The target is a helix-turn-helix transcriptional regulator from Actinomycetota.

Target sequence: MARDSSGKQLDLLLLSALSAEPAHGYAVIEELRRRSEGFFDLPESTVYPALHRLEQSKLVDSEWAEVGGRKRRIYRLTDEGRSALRERRREWTRLRRGIGAAIGEAG

Starting nanobody (VHH), numbered sequentially like the target: QVQLVESGGGLVQPGRSLRLSCAASGYTISGRYMAWYRQAPGKQRELVASILGRGNTSYADSVKGRFTISRDNGKNTVYLQMNSLKPEDTAVYYCNVELRSYWGQGTQVTVSS

This is the structural model for those sequences.
Amino acid sequence: MARDSSGKQLDLLLLSALSAEPAHGYAVIEELRRRSEGFFDLPESTVYPALHRLEQSKLVDSEWAEVGGRKRRIYRLTDEGRSALRERRREWTRLRRGIGAAIGEAG
Amino acid sequence: QVQLVESGGGLVQPGRSLRLSCAASGYTISGRYMAWYRQAPGKQRELVASILGRGNTSYADSVKGRFTISRDNGKNTVYLQMNSLKPEDTAVYYCNVELRSYWGQGTQVTVSS
């Protein structure tokens, strides 16, 4: 419980980045940067340990694969990872609405 | 030269089944990542199903429980069994290898009453 909030947000970002399609780790970093127009410019030292934790939790699979003639580690959501993403999106939506209400955000 | 040829698409009524095939040549599918994507009119291409080289499968939420990806190494062919088809499954289906590097021409699936 002590590490829920920051780890949950990073997990949500990584699961979301992999939800569209599998990717190697560098591509995940680039996708988050692109989608957020630079707001998330996460270092490898943050992203790879989190991918490792997600794989240990069975939310992500990985394997070595050939991509463009080079071997790269690809990451993919498992079915359990897709379920976790759905749950974390619902939690985020509730939090966003609650914060918005509390600070008087009109929209 | 890697060539992927999809087949098995067609027009079917809701609730029916289709089996798509992706025959590979110039590329051995055994032990390798393979995926099926689809693209409906006016929508972005989306991942439907994938199978890792070691055999683990994963499915989009919209198709889980209805679609099954598999491979036949002897025929160098990947399949997508599509059961309980819905109008929302209408799309061109593409086979993909090497993480979006190689694509087939696509096969049209239309689910309409």
């Amino acid at each position: 419980m002590a590490r829920d909030s920051s780890g949950k947000q990073l997990d949500l970002l990584l699961l979301s980045a992999l939800s569209a399609e599998p990717a190697h780790g560098y591509a995940v970093i680039e996708e988050l940067r692109r989608r957020s127009e630079g707001f998330f410019d996460l270092p490898e030292s943050t992203v790879y340990p989190a991918l490792h934790r997600l794989e240990q939790s069975k939310l992500v699979d990985s394997e070595w694969a050939e991509v463009g003639g080079r071997k790269r580690r690809i990451y993919r959501l498992t079915d359990e990872g897709r379920s976790a993403l759905r749950e974390r999106r619902r939690e985020w939506t509730r939090l966003r609405r609650g914060i918005g209400a509390a600070i008087g955000e009109a929209g | 030269q890697v060539q992927l040829v999809e087949s098995g698409g067609g027009l079917v009524q809701p609730g029916r089944s289709l089996r798509l095939s992706c025959a590979a040549s110039g590329y051995t599918i055994s032990g390798r990542y393979m995926a099926w994507y689809r693209q409906a009119p006016g929508k972005q291409r989306e991942l439907v199903a994938s199978i890792l080289g070691r055999g683990n499968t994963s499915y989009a939420d919209s198709v889980k429980g209805r679609f099954t990806i598999s491979r036949d190494n002897g025929k160098n062919t990947v399949y997508l069994q599509m059961n309980s088809l819905k109008p929302e499954d209408t799309a061109v289906y593409y086979c993909n290898v090497e993480l979006r590097s190689y694509w087939g021409q696509g096969t049209q699936v239309t689910v309409s009453s």

All structures and effects described here come from computation, and none was measured in an experiment.

Predicted binding verdict for L52F+S101E in the binder: improved. In CDR2, L52 lies against the target's strand residues D61, E63 and R76. F52 keeps these neighbours and also reaches the target's S62 and I74, plausibly because a broad ring covers more of the sheet than leucine does. In CDR3, S101 only grazes the target's V67 and G68, whereas the longer E101 rests against both. The binder's Y37 loses its packing against target E21. Either substitution could account for the gain, and both are carried forward in the new parent.

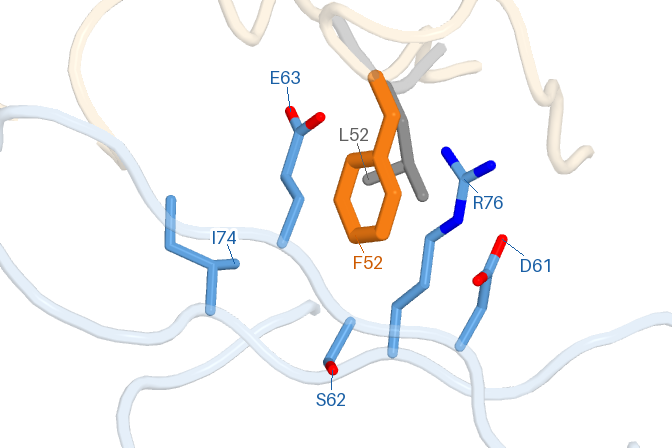
L52F beside target D61, S62, E63, I74 and R76, with the old side chain in gray, the new one in orange and the target's residues in blue. Only one of the repeated predictions is pictured each time, with dashes for its possible hydrogen bonds; the discussion ignores those that don't recur across predictions.

When it comes to F52Y+E101M, predicted binding gets much worse. No reliable pose emerges, so only the parent's contacts offer clues. Tyrosine adds a hydroxyl to a ring already surrounded by target residues, where it may find neither room nor a partner. Methionine removes the charge from the side chain lying on target V67 and G68. Their effects cannot be separated, and the parent stays.

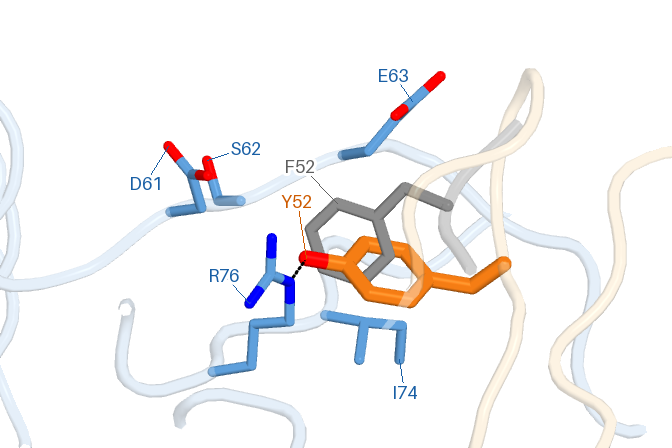
F52Y with target D61, S62, E63, I74 and R76.

For the F52L+R54L variant, the interface is expected to bind far worse, and the complex cannot be modelled with confidence. In the parent, R54 of CDR2 forms salt bridges with the target's D61 and E63 and hydrogen-bonds to the backbone of target S62. A leucine side chain can do none of this. Since the starting nanobody docks with L52, R54L is the likelier culprit, although giving up the ring may add to the loss.

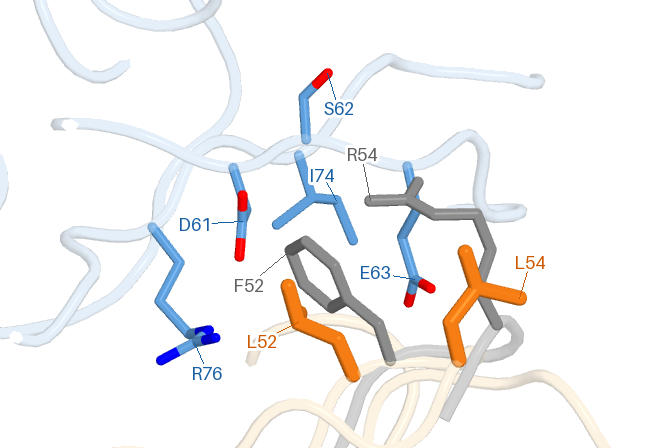
F52L+R54L with target D61, S62, E63, I74 and R76.

The predicted affinity conferred by S58D+E98Q exceeds that of the parent. In CDR2, S58 touches target R76 and hydrogen-bonds to the backbone of target L77. D58 trades these contacts for a salt bridge with R82 on a target helix, at the price of sitting near the target's acidic D79. In CDR3, E98 places a negative charge close to target E66. Q98 is similar in size but neutral, so it should relieve that repulsion. It still packs against E66 and hydrogen-bonds to the target's loop backbone, now at G69 as well as G68.

Nearby contacts shift too. The binder's F52 moves off target D61 and onto target P22, the binder's L47 leaves P22, and its S50 loses a hydrogen bond to target R76. Better charge matching is a reasonable reading of the net gain, and both substitutions join the parent.

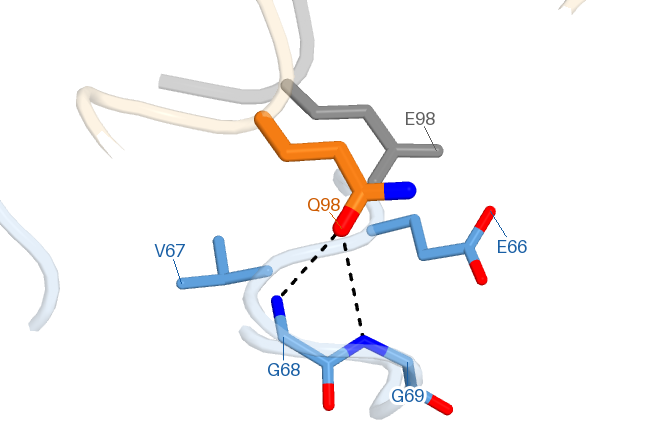
E98Q with target E66, V67, G68 and G69.

The computed verdict on R54Y+L99V is much weaker binding, with no dependable pose. Tyrosine cannot replace the charge pairing of R54 with target D61 and E63. In CDR3, the parent's L99 sits on a nonpolar patch made of the target's P22, A23, V67 and I74. Valine is also hydrophobic, but it is shorter and may not span that patch.

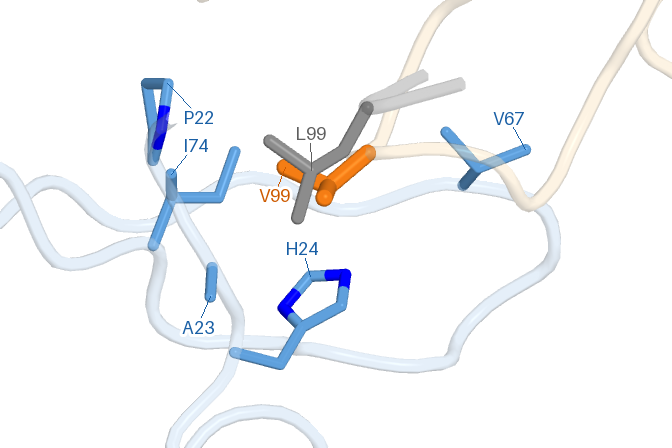
L99V with target P22, A23, H24, V67 and I74.

With G53F+R54G, predicted binding falls sharply and no convincing complex forms. The parent's G53 in CDR2 hydrogen-bonds through its backbone to target E63. Glycine permits close approach and backbone angles that other residues find costly, so a phenylalanine could distort this part of the loop. R54G simultaneously removes the side chain that pairs with the target's acidic strand.

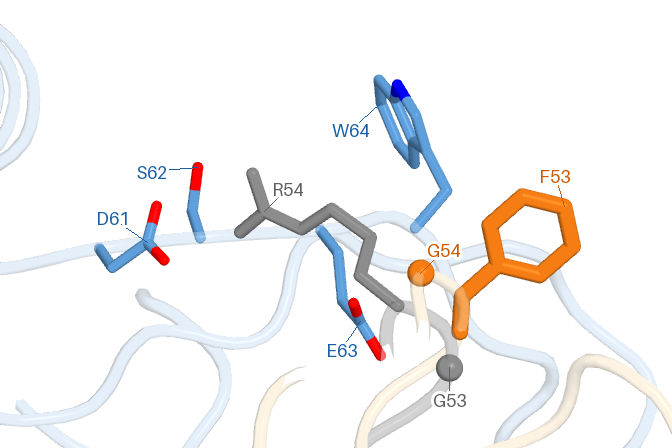
G53F+R54G with target D61, S62, E63 and W64.

The Y33N+E101Q variant is predicted to bind far worse, and its placement on the target is uncertain. Y33 in CDR1 lays its ring against target P22 and I74, a hydrophobic contact that the small, polar asparagine is unlikely to reproduce. Q101 keeps the length of glutamate without its charge. That looks like the milder change, but this design does not isolate it.

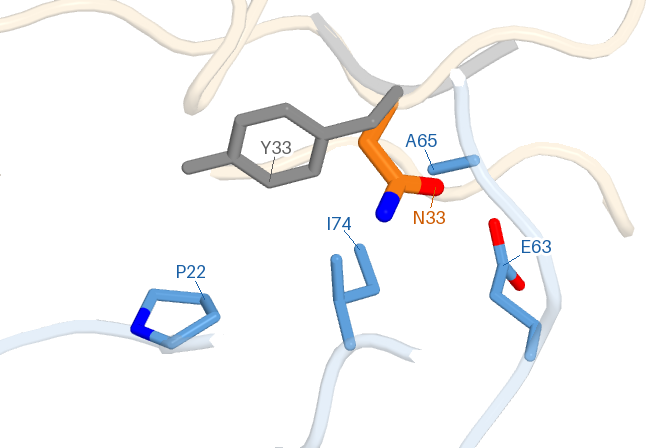
Y33N, laid onto the parent's pose, with target P22, E63, A65 and I74.

The expected affinity of G53F+R54S trails that of the parent by a wide margin, again without a trustworthy pose. Unlike glycine, serine at binder position 54 offers a hydroxyl, but it has neither the reach nor the charge that arginine presents to target D61 and E63. Because G53F is present in both designs, the comparison cannot say which position matters more.

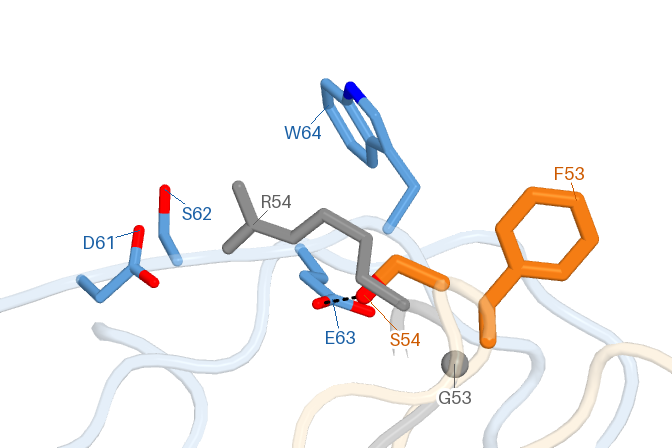
G53F+R54S with target D61, S62, E63 and W64.

For R54K+D58F, the predicted verdict is greatly worsened binding. Here there is a pose to inspect. K54 keeps the hydrogen bond to the backbone of target S62 and contacts target E63, yet despite its positive charge it forms no salt bridge with D61 or E63. Arginine's broad, forked tip may be better suited to bridging those acids. F58 gives up the salt bridge to target R82 and instead packs against the target's A20, E21, P22, R76, L77 and R82.

Elsewhere, the binder's N56 gains contacts with target D61 and R76, and its Y59 a backbone hydrogen bond to target R82, while binder Y33 slips off target I74 and binder L99 off target A23. The added contacts apparently do not make up for the lost charge pairs and hydrophobic fit.

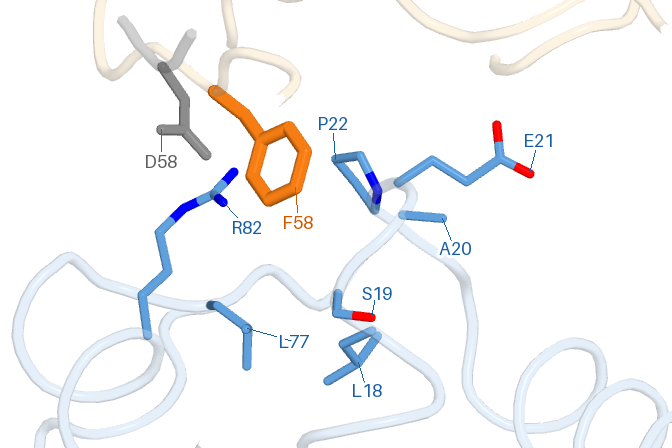
D58F with target L18, S19, A20, E21, P22, L77 and R82.

When it comes to F52Y+Q98A, modelled binding gets much worse. Y52 still lies on target E63, I74 and R76 but no longer on P22. A98 merely brushes target V67, losing glutamine's packing on target E66 and its hydrogen bonds to the backbone at G68 and G69. The binder's E101 also comes away from V67 and G68, which suggests that CDR3 has loosened its hold. New salt bridges from binder D58 to target R76 and from binder K64 to target D79 do not rescue the design. Tyrosine at position 52 has now appeared in two poor designs, though never alone.

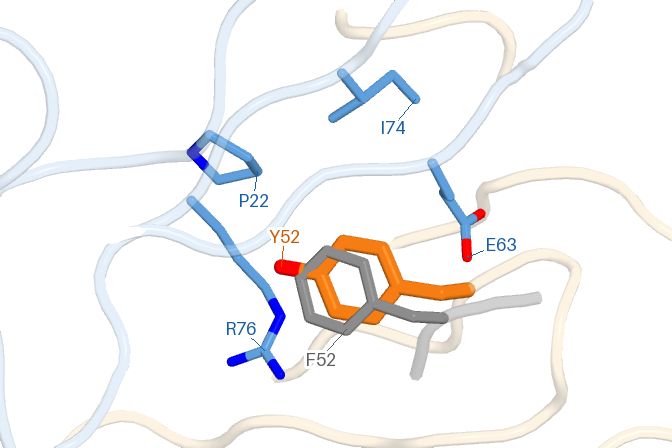
F52Y with target P22, E63, I74 and R76.

For the L99F+E101G variant, the interface is computed to bind far worse, and no pose is well supported. Phenylalanine may be too bulky for the space that L99 occupies among target P22, A23, V67 and I74. G101 has no side chain to rest on target V67 and G68, and may make CDR3 more flexible.

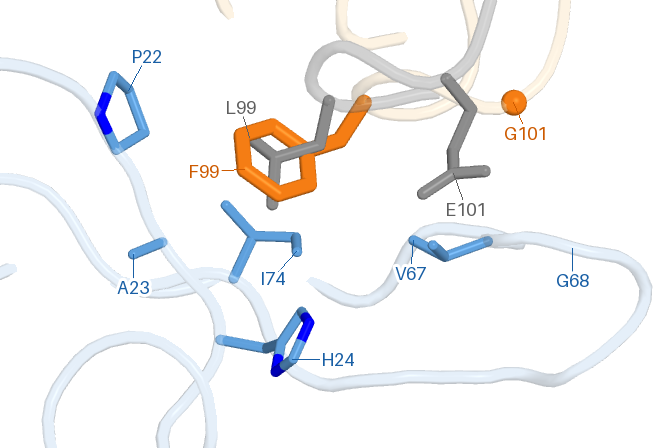
L99F+E101G with target P22, A23, H24, V67, G68 and I74.

The predicted affinity conferred by F52W+Q98P lies far below the parent's, and the docking is unresolved. Tryptophan could overfill the site that F52 occupies between target P22, E63, I74 and R76. Proline lacks the amide with which Q98 can bond to the target's G68 and G69, and it also constrains the CDR3 backbone.

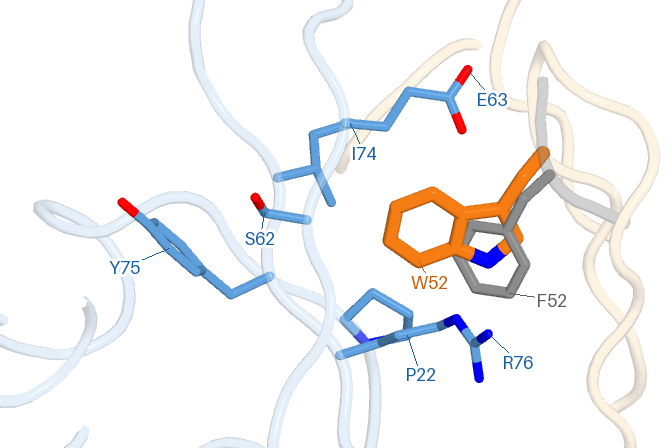
F52W with target P22, S62, E63, I74, Y75 and R76.

The modelled verdict on L99I+R100M is a steep loss of binding, with no credible pose. Isoleucine matches leucine in size but branches nearer the backbone, which may alter its fit on the target's nonpolar patch. R100 in CDR3 packs against target E21, forms a salt bridge with it and hydrogen-bonds to the backbone of target P22. Methionine could mimic the packing but not the polar interactions, so the loss need not come from position 99.

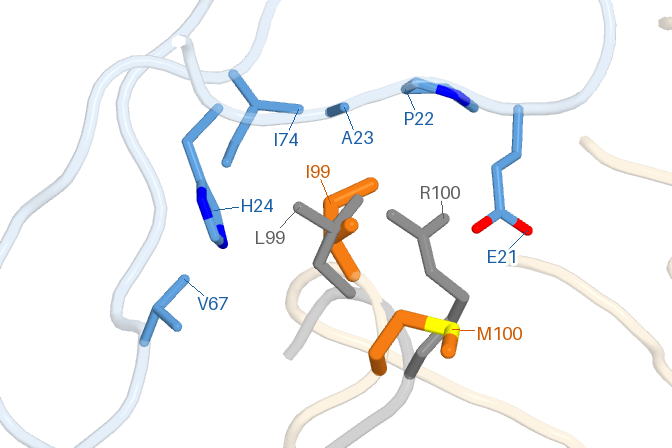
L99I+R100M with target E21, P22, A23, H24, V67 and I74.

With G53W+R54P, predicted binding gets far worse, and the binder finds no reliable position. A very large side chain replaces the glycine next to target E63, while proline stiffens the loop and removes the charge that pairs with target D61 and E63. Either could disrupt the way CDR2 meets this strand.

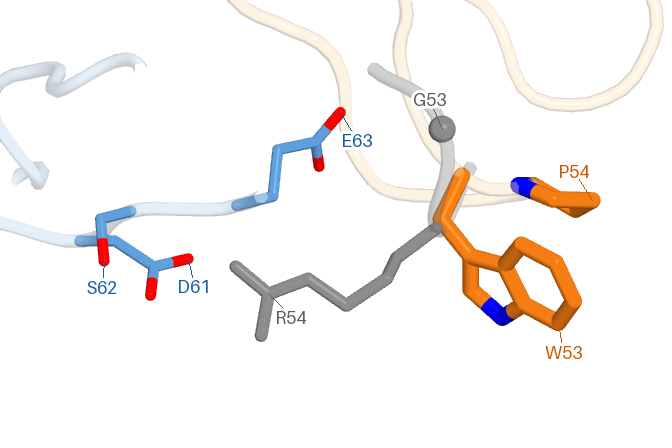
G53W+R54P, laid onto the parent's pose, with target D61, S62 and E63.

The G53P+E101D variant is also expected to bind much worse and has no dependable pose. R54 is intact this time, but P53 has no backbone NH to donate and restricts the loop's shape, which could break the hydrogen bond to target E63. D101 keeps glutamate's charge on a shorter arm that may not reach target V67 and G68. Retaining both charges is evidently not enough in this model.

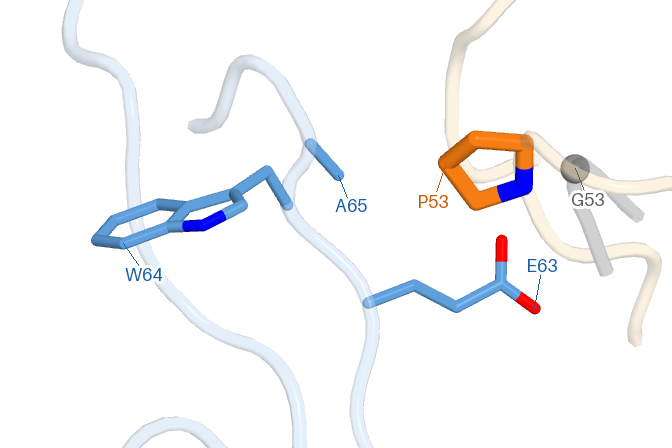
G53P with target E63, W64 and A65.

The predicted affinity conferred by S50D+N56S exceeds that of the parent. Both CDR2 positions contribute little beforehand, with S50 just skimming target P22 and N56 skimming target R76. D50 now forms a salt bridge with R76, and the compact S56 hydrogen-bonds to it through both backbone and side chain. The binder's F52 shifts off target P22 and back onto D61 and S62, and its R54 regains a backbone hydrogen bond to target E63. The pair seems to seat CDR2 more firmly on the sheet, and both substitutions are kept.

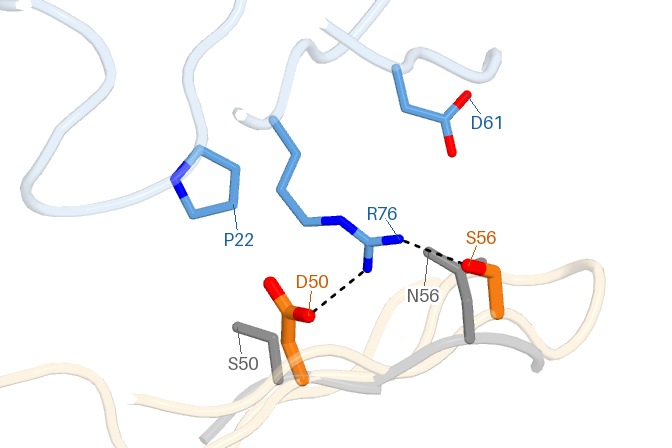
S50D+N56S with target P22, D61 and R76.

This design, S50D+L52F+N56S+S58D+E98Q+S101E relative to the starting nanobody, is the best overall and is predicted to bind far better than the start, with a confidently modelled interface.

Final sequence: QVQLVESGGGLVQPGRSLRLSCAASGYTISGRYMAWYRQAPGKQRELVADIFGRGSTDYADSVKGRFTISRDNGKNTVYLQMNSLKPEDTAVYYCNVQLREYWGQGTQVTVSS

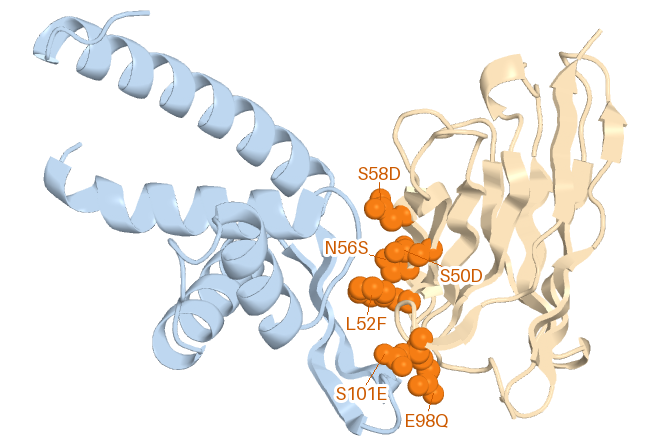
The whole final complex, with the target in pale blue, the binder in pale orange and the side chains that differ from the start as orange spheres.

Against this target, the predictions favor a binder that matches each local charge. The target's acidic D61 and E63 are met by binder R54, and its E21 by binder R100, with a hydrogen bond from Y37. The target's basic R76 and R82 suit aspartates at binder positions 50 and 58, with serine at 56 supporting R76. Beside target E66, the favored arrangement is a neutral hydrogen-bonding Q98 and a salt bridge from binder R32. Some like charges remain close, with binder D58 near target D79 and binder K64 near target R82, although K64 also pairs with D79.

Between these polar anchors, the predictions favor closely fitted packing: binder Y33 and L99 on the patch around target P22 and I74, phenylalanine at 52 across the sheet, and glutamate at 101 along target V67 and G68. Glycine at binder position 53 preserves the backbone contact with target E63. The models argue against replacing R54, even with lysine, against bulk or proline at 53, against tyrosine or tryptophan at 52, against alanine or proline at 98, and against reshaping L99. Because every substitution was tested with a partner, these are predicted preferences of combinations, and no single residue's contribution is established.